# Side-chain preferences of a helical minibinder against SsrA-binding protein

A phenylalanine on a strand of SsrA-binding protein offers its aromatic ring to an approaching binder, with a glutamate and an arginine close by on either side. This bacterial protein works with tmRNA to rescue stalled ribosomes. The site considered here runs from that ring across neighboring strands and loops to a helix near the C terminus, and the binder is a three-helix design of 82 residues. All structures and effects described below are predictions from a model, and none has been tested by experiment.

Target sequence: MKKIISQNKKARHDYNIEKTYETGIALTGTEIKSVRSRKVSIKESFARVKSGEVFLHNMNITPLHTGDLRTFEATRPRKLLLHKREIRHLIGKIQERGFTLIPISLYFKNSLVKVELGLGKGKKLHDKRRQIAKKTADREIERAIKDTQRGRS

Starting binder sequence: SEEERRKRAAKLRDILQAIFFKMIYALSQAELAPDTQAGKAFIERVENSLMPKINEIRQAIEEGRLDEAAELLLELLRELNQ

Modelled complex:
């Protein structure tokens, strides 16, 4: 049975996810305890291939005890566990077609922490409707930020 | 009020996430041409400047420094669109 710990729902809205992989993740004992307590987020995280391995960057795990802060790096890169054949396939897709690796969900399966890793594809740049939507989105983002400054009273 | 501060923090977190995905999209485009000077420079900016700023904004939001987070978000958006 699969128990969801953290989801990255916006990733599916911003990217075309072509395929997903169930991956393991290398965590320390203290990190596992934090994850079991839901002190974790995959928001603002992404994966990259380095030296033939896949690493999840910027996944935030918050320590349970303040005494752990000196040896605990909340966003350290963490190795994702995949078969070598899968890693070779991902490398080819990234190099050939410019796919991005984005975590979709973090969950428990059989008492193990798993990451659903998504192969996300960017949109074609020559699409005129996309260019107009991009400008509108930027203006909306800027306005929303400024609205938070005005509406704080 | 505490409710207005909580709503403002949630809105700022949503904005941060939107900008993050804009950055990741741009990063994927730079990685298509990694041998170019511009592509390498952008990848370095993500690692050395943009990602640390995203983390700084997240921390500011978590700590209730919402005015600082909003200013940093504007800087981040401008820096990303350069």
């Amino acid at each position: 049975m699969k128990k969801i710990i953290s989801q990255n729902k916006k990733a599916r809205h911003d990217y075309n996810i072509e395929k997903t992989y169930e991956t393991g993740i290398a965590l320390t004992g203290t990190e596992i305890k934090s994850v079991r307590s839901r002190k974790v987020s995959i928001k603002e995280s992404f994966a990259r291939v380095k030296s033939g391995e896949v690493f999840l960057h910027n996944m935030n795990i918050t320590p349970l005890h303040t005494g752990d802060l000196r040896t605990f790096e909340a966003t350290r890169p963490r190795k994702l566990l995949l078969h070598k054949r899968e890693i070779r396939h991902l490398i080819g897709k990234i190099q050939e077609r410019g796919f991005t690796l984005i975590p979709i969900s973090l969950y428990f399966k059989n008492s193990l922490v798993k990451v659903e890793l998504g192969l996300g594809k960017g949109k074609k740049l020559h699409d005129k409707r996309r260019q107009i939507a991009k400008k509108t989105a930027d203006r909306e983002i800027e306005r929303a930020i400024k609205d938070t400054q005005r509406g704080r009273s | 009020s505490e409710e207005e501060r909580r709503k403002r923090a949630a809105k700022l977190r949503d904005i941060l996430q939107a900008i993050f995905f804009k950055m990741i999209y741009a990063l994927s485009q730079a990685e298509l041409a990694p041998d170019t000077q511009a592509g390498k420079a952008f990848i370095e900016r993500v690692e050395n400047s943009l990602m640390p700023k995203i983390n700084e904004i997240r921390q500011a939001i978590e700590e209730g420094r919402l005015d600082e987070a909003a200013e940093l978000l504007l800087e981040l958006l401008r820096e990303l669109n350069q």

In the starting complex, the phenylalanine, target F46, is surrounded by binder F20, I24, L27 and M51. Binder F21 lies among target K10, A11, D14, Y15 and I102, while the first and third binder helices meet the target helix that carries I141, I145 and T148. Each mutant is made from the running best, initially the starting design, and compared with it.

## The third helix and the center of the interface

The binder replacement E71D is predicted to be harmless, with no gain. Glutamate and aspartate both hydrogen-bond to target Q149, so the shorter acid appears to do the same job. A salt bridge from binder D67 to target R152 disappears at no evident cost. The starting design remains the running best.

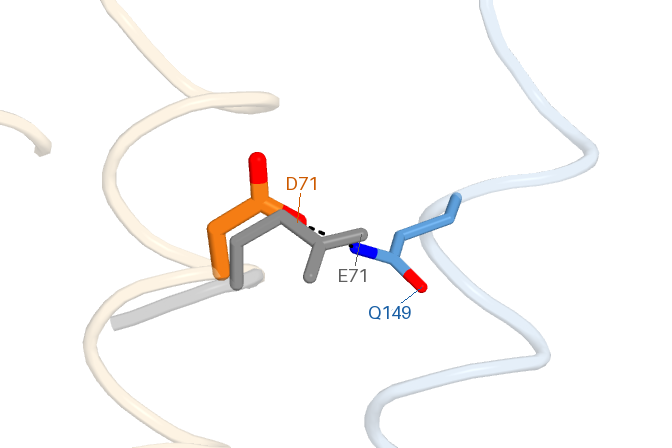
E71D is shown beside target Q149, with the old side chain in gray, the new one in orange and the target in blue. Only one of the repeated predictions is pictured each time, with dashes for its possible hydrogen bonds; the text follows the consensus of the predictions, so the two can differ.

The mutant combining Q17M, M51E and L74K is computed to be unfavorable and is set aside. In the running best, binder Q17 hydrogen-bonds to target N8 and rests against K10 and K43, binder M51 lies on target F46 and N58, and binder L74 meets target E142 and I145. The mutant cannot be placed reliably on the target, so its contacts are unknown. Losing an amide and putting charges at two nonpolar positions are plausible costs, but their shares cannot be separated.

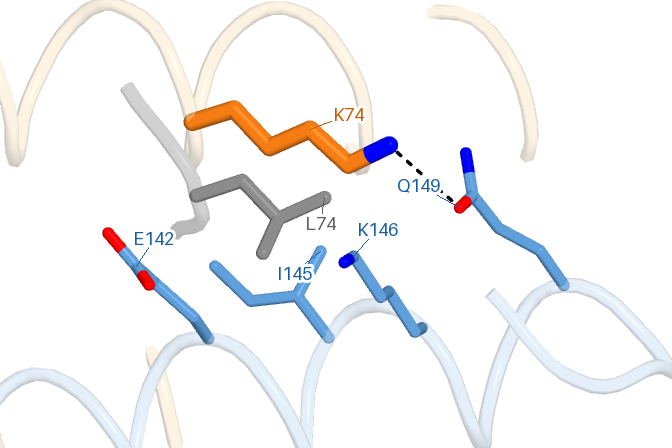
L74K is shown with target E142, I145, K146 and Q149.

Together, Q17M, F21Q and S28E give a predicted loss and are not kept. Again no dependable binding geometry emerges. Besides changing Q17, this mutant removes the ring lodged between target K10, Y15 and I102, and puts an acid where binder S28 only grazes target G98 and T100. Q17M is common to both triple mutants, but it is never tried alone and cannot be singled out as the cause.

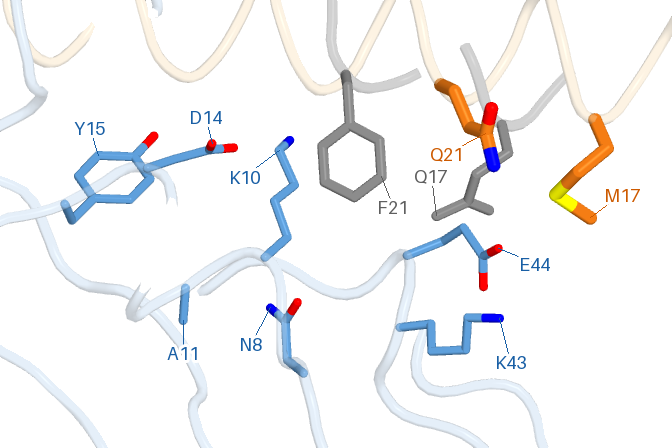
F21Q and Q17M are shown with target N8, K10, A11, D14, Y15, K43 and E44.

## Along the first helix

A18T is predicted to be helpful and enters the running best. The binder's alanine scarcely reaches target K10 and I141, whereas threonine hydrogen-bonds to the lysine and packs against the isoleucine. With a hydroxyl and a methyl group, it seems well matched to a space between polar and nonpolar neighbors. Binder D14 also gains a salt bridge to target K10, and binder L32 a contact with target Q95.

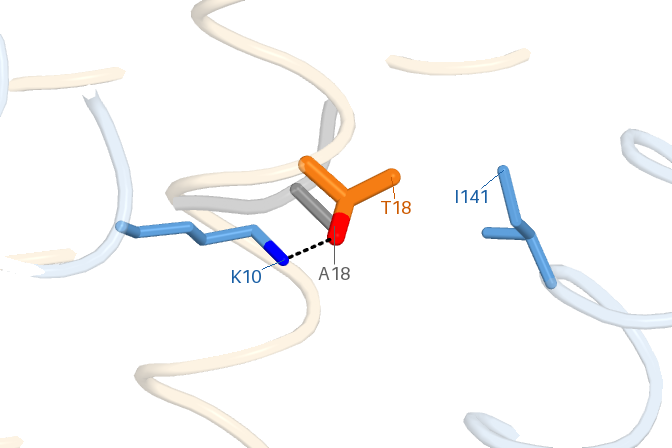
A18T is shown with target K10 and I141.

Y25N brings a predicted gain and is carried forward. Although the tyrosine contacts target Y15, G122 and R130 in the starting complex, in the running best it only brushes Y15 and L125. Asparagine both hydrogen-bonds to target Y15 and sits against it. The likely lesson is that a small side chain with a well-placed partner can be worth more than a large, loosely engaged ring.

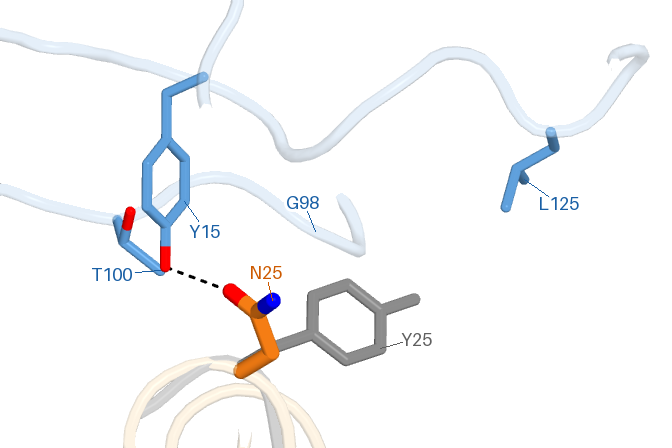
Y25N is shown with target Y15, G98, T100 and L125.

The replacement S28V is computed to be favorable and joins the running best. Serine makes only glancing contact with target F99 and T100, while valine settles onto G98 and T100. Glycine leaves its backbone accessible and threonine offers a methyl group, so a compact nonpolar side chain probably covers this surface better.

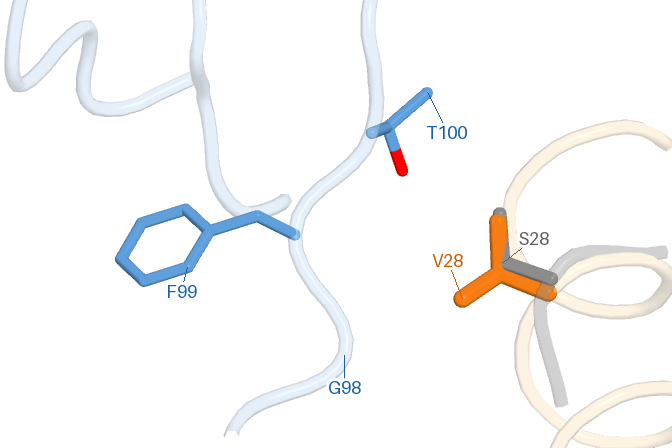
S28V is shown with target G98, F99 and T100.

## The rim and the aromatic patch

Tried on this new background, E71D is computed to be neutral, and the running best is unchanged. Here the binder's glutamate hardly engages target Q149, and aspartate forms a hydrogen bond to it. A bond at the rim may add little because water can satisfy the same groups.

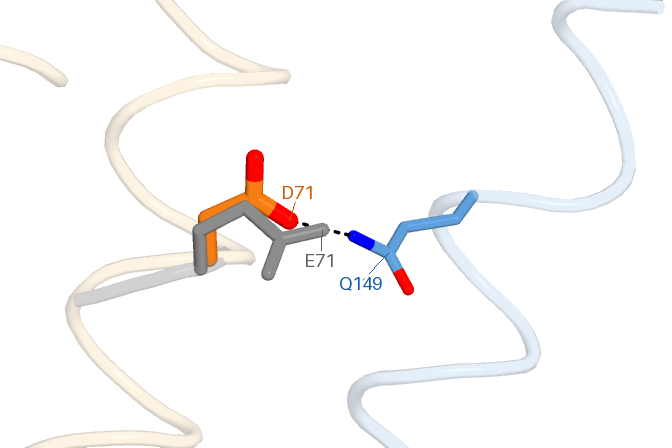
E71D is shown with target Q149.

L27Y is predicted to be harmless but offers no advantage, and it is not adopted. Tyrosine preserves the leucine's contact with target F46 and extends to target R48, adding both packing and a hydrogen bond. The contacts do not explain why this fuller engagement makes no clear difference.

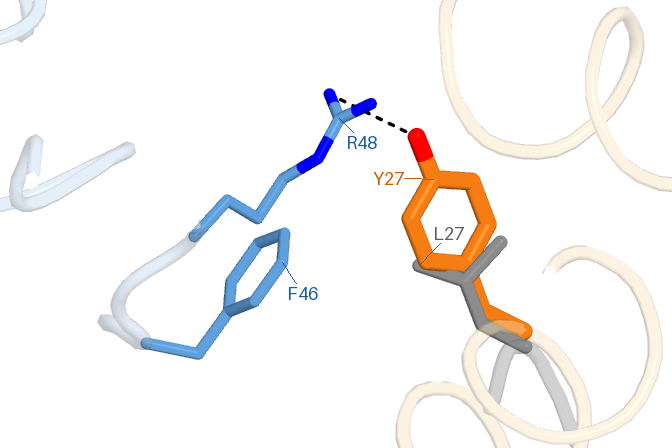
L27Y is shown with target F46 and R48.

The mutant carrying R13Q, L27Y and Q29E is a predicted gain, and all three replacements pass into the running best. Binder R13 has no stable partner, but glutamine lies against target K43 and hydrogen-bonds to E44. Binder Y27 again meets target F46 and R48, and position 29 makes no lasting contact in either form. Elsewhere, binder D14 adds packing against target K10, and binder V28 loses its contact with target T100.

Since L27Y alone is neutral, the gain seems to need at least one of the other replacements, perhaps in concert with the tyrosine. R13Q is an attractive candidate because it also removes a positive charge beside target K43, but no mutant isolates it.

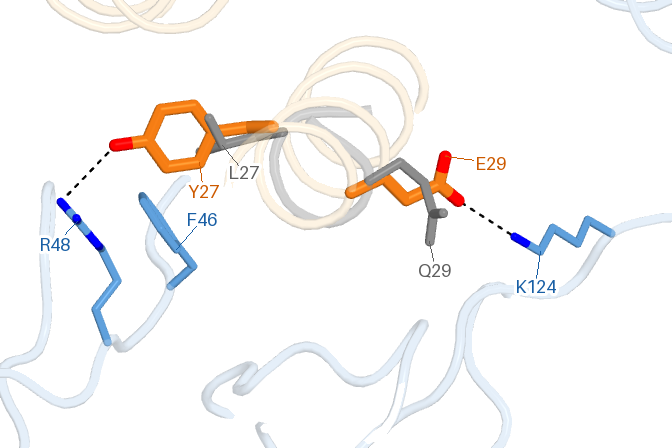
L27Y and Q29E are shown with target F46, R48 and K124.

F20A is predicted to be harmful, so the phenylalanine stays. Its ring spans target E44, S45 and F46, of which alanine reaches only E44. The hydrogen bond from binder N55 to target N58 is also lost. A new contact between binder I24 and target I102 apparently cannot make up for the reduced coverage of the aromatic patch.

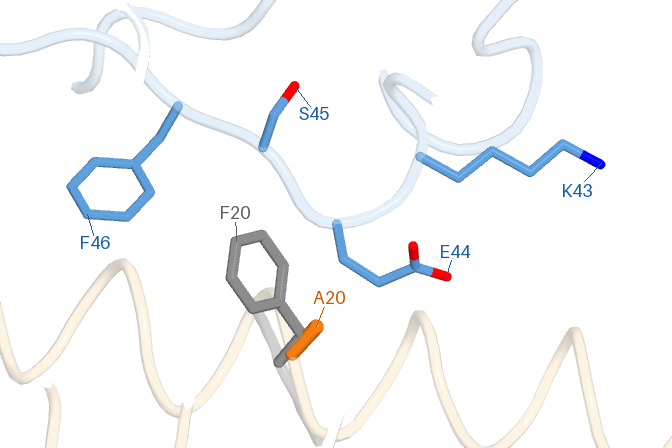
F20A is shown with target K43, E44, S45 and F46.

## Near the target's C-terminal helix

E71R yields neither a predicted gain nor a loss and is not retained. Arginine, like the glutamate it replaces, only skims target Q149. Taken with the aspartate mutants, this charge reversal suggests that binder position 71 contributes little.

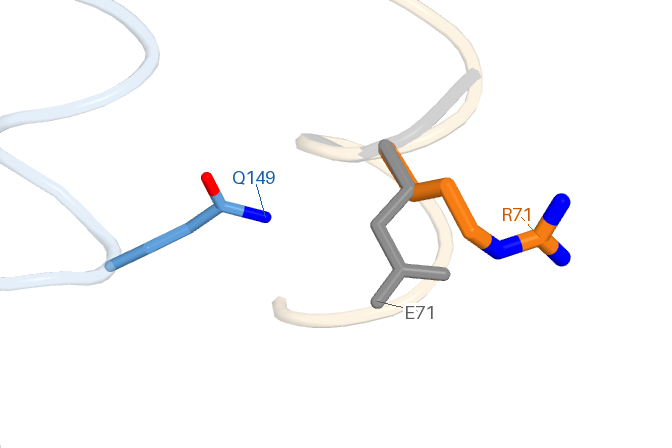
E71R is shown with target Q149.

E4P is predicted to be harmless, leaving the running best as it is. Neither residue has a persistent contact with the target. Proline usually disturbs a helix, but it is often tolerated in the first turn, where a backbone NH has no helical partner to lose, and that may apply here.

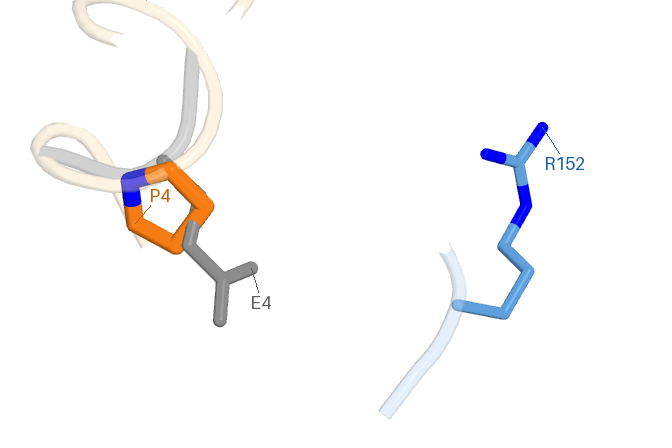
E4P is shown with target R152.

## The middle and far end of the first helix

T18I produces a large predicted loss and is discarded. Isoleucine keeps the packing against target I141 but cannot hydrogen-bond to target K10. New contacts from binder V28 to target T100 and from binder L32 to target G98 do not offset this. Threonine thus outperforms both a smaller and a larger nonpolar residue, which points to its hydroxyl, although the bulk of isoleucine may add to the penalty.

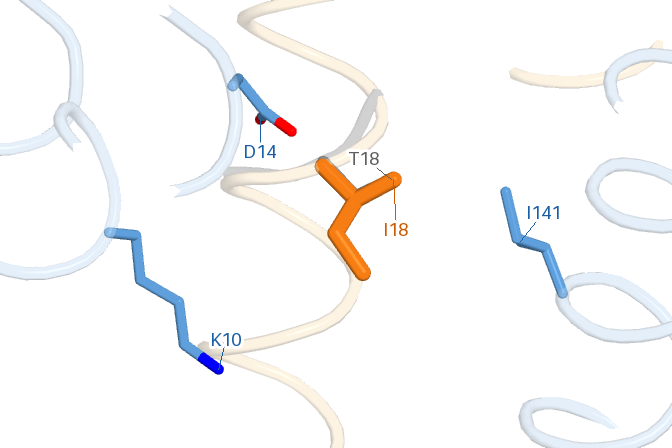
T18I is shown with target K10, D14 and I141.

Y27A is computed to be unfavorable, and the tyrosine is kept. Alanine gives up the packing against target F46 and R48 along with the hydrogen bond to R48. The loss stands even though binder V28 and L32 now meet target G98 and binder E29 forms a salt bridge with target R130. Because leucine and tyrosine perform alike in the earlier comparison, the important feature is probably a side chain large enough to reach target F46.

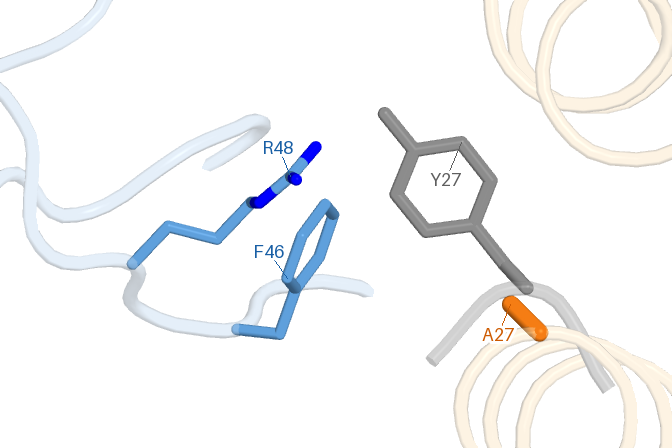
Y27A is shown with target F46 and R48.

## The second helix and the target's loops

R58L is predicted to be strongly harmful and is not carried forward. The binder's arginine lies along target N60 and hydrogen-bonds to it, whereas leucine makes only faint contact with target E44 and N60. Among other shifts, binder D14 loses its packing against target K10 and binder E47 gains a salt bridge to target R48. The position appears to need a long polar side chain, and a positive charge may also suit the vicinity of target E44.

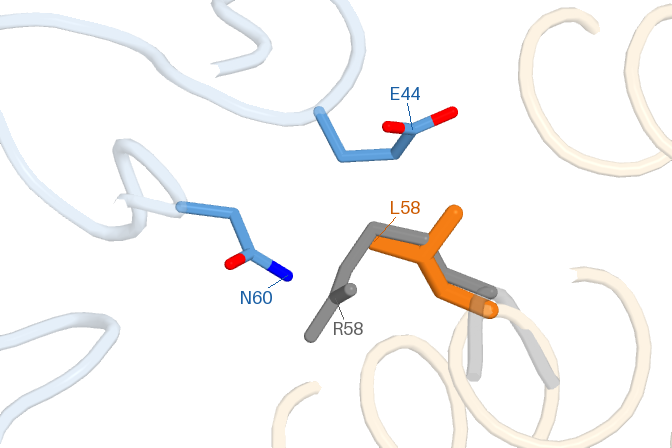
R58L is shown with target E44 and N60.

N55Y is computed to be highly unfavorable, so the running best keeps its asparagine. The hydrogen bond to target N58 gives way to packing of the tyrosine against target A74 and T75. Binder R58 also trades its hydrogen bond to target N60 for one to target S41. The bulky ring seems to upset a neighboring polar interaction as well as its own, which could account for the size of the loss.

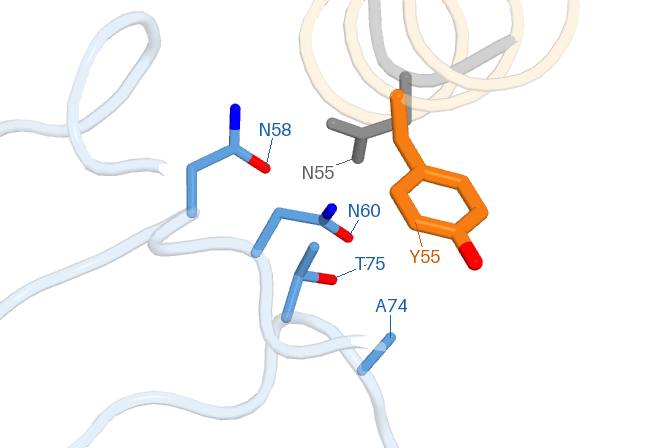
N55Y is shown with target N58, N60, A74 and T75.

## Across the first and third helices

The combination of L12T, F20E and N25Y gives a large predicted loss and is set aside. In the running best, binder L12 rests on target T148, binder F20 covers target E44 through F46, and binder N25 hydrogen-bonds to target Y15. The mutant's placement is too uncertain for new contacts to be read. F20E would put an acid near target E44, and N25Y undoes an earlier gain, so both are reasonable suspects, but neither is isolated here.

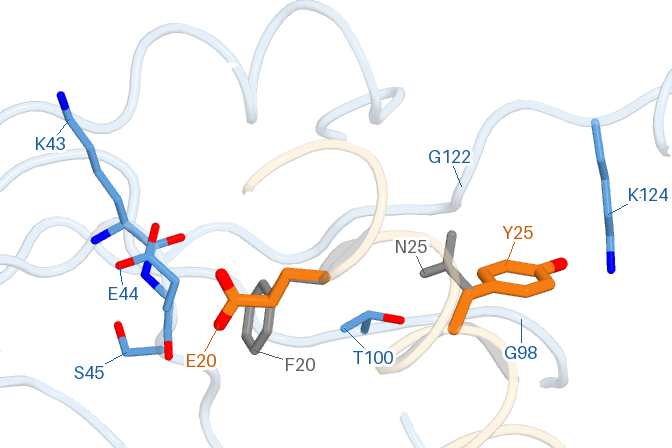
N25Y and F20E are shown with the mutant laid onto the earlier design's pose, near target K43, E44, S45, G98, T100, G122 and K124.

A70D is predicted to be harmless without being helpful, and it is not adopted. Aspartate keeps the alanine's contact with target Q149 and adds a hydrogen bond to target T148. Binder E29 also gains a salt bridge to target R130, and binder K22 is no longer close to the like charge of target K134. As at position 71, an extra polar contact at this end of the site brings no clear benefit.

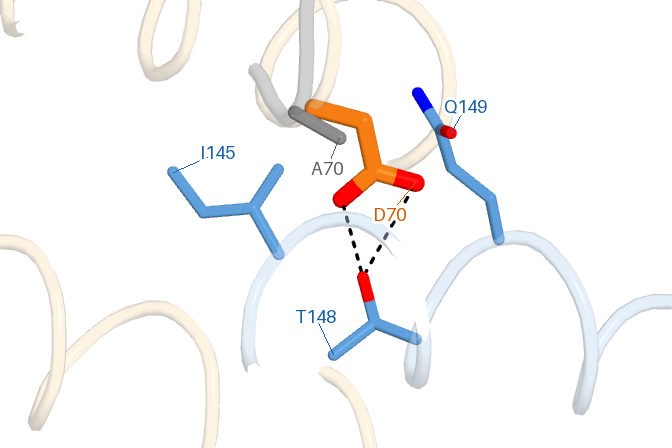
A70D is shown with target I145, T148 and Q149.

## What the target favors in a binder

The best design overall carries R13Q, A18T, Y25N, L27Y, S28V and Q29E. It represents a large predicted gain over the start, and its interface is modelled with confidence.

Final binder sequence: SEEERRKRAAKLQDILQTIFFKMINAYVEAELAPDTQAGKAFIERVENSLMPKINEIRQAIEEGRLDEAAELLLELLRELNQ

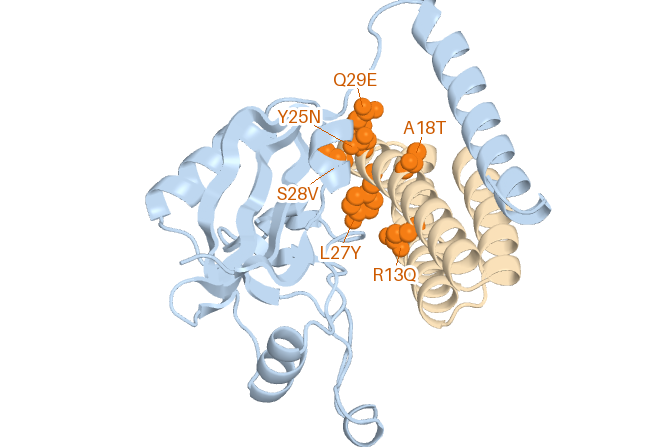
The whole final complex is shown with the target in pale blue, the binder in pale orange and the side chains that differ from the start as orange spheres.

The predictions favor a binder that covers target F46 with large side chains: phenylalanine at position 20 and tyrosine or leucine at 27, alongside I24 and M51. Valine is preferred to serine at 28, although its contacts do not persist in the final complex. Binder Q17 and F21 near target K10, and the aliphatic residues facing target I141 and I145, also appear to support the interface, but the evidence for them comes only from modelled contacts and combined replacements.

Around this packing, the predictions favor closely matched polar residues: threonine at 18 for target K10, asparagine at 25 for target Y15, asparagine at 55 for target N58 and arginine at 58 for target N60. Glutamine at 13 may help beside target K43 and E44, while binder positions 4, 70 and 71 are indifferent to the replacements tried. The changes to avoid are trimming position 20 or 27 to alanine and, above all, exchanging the hydrogen-bonding residues at 18, 55 or 58 for bulky aliphatic or aromatic ones, which gives the largest predicted losses among the single replacements.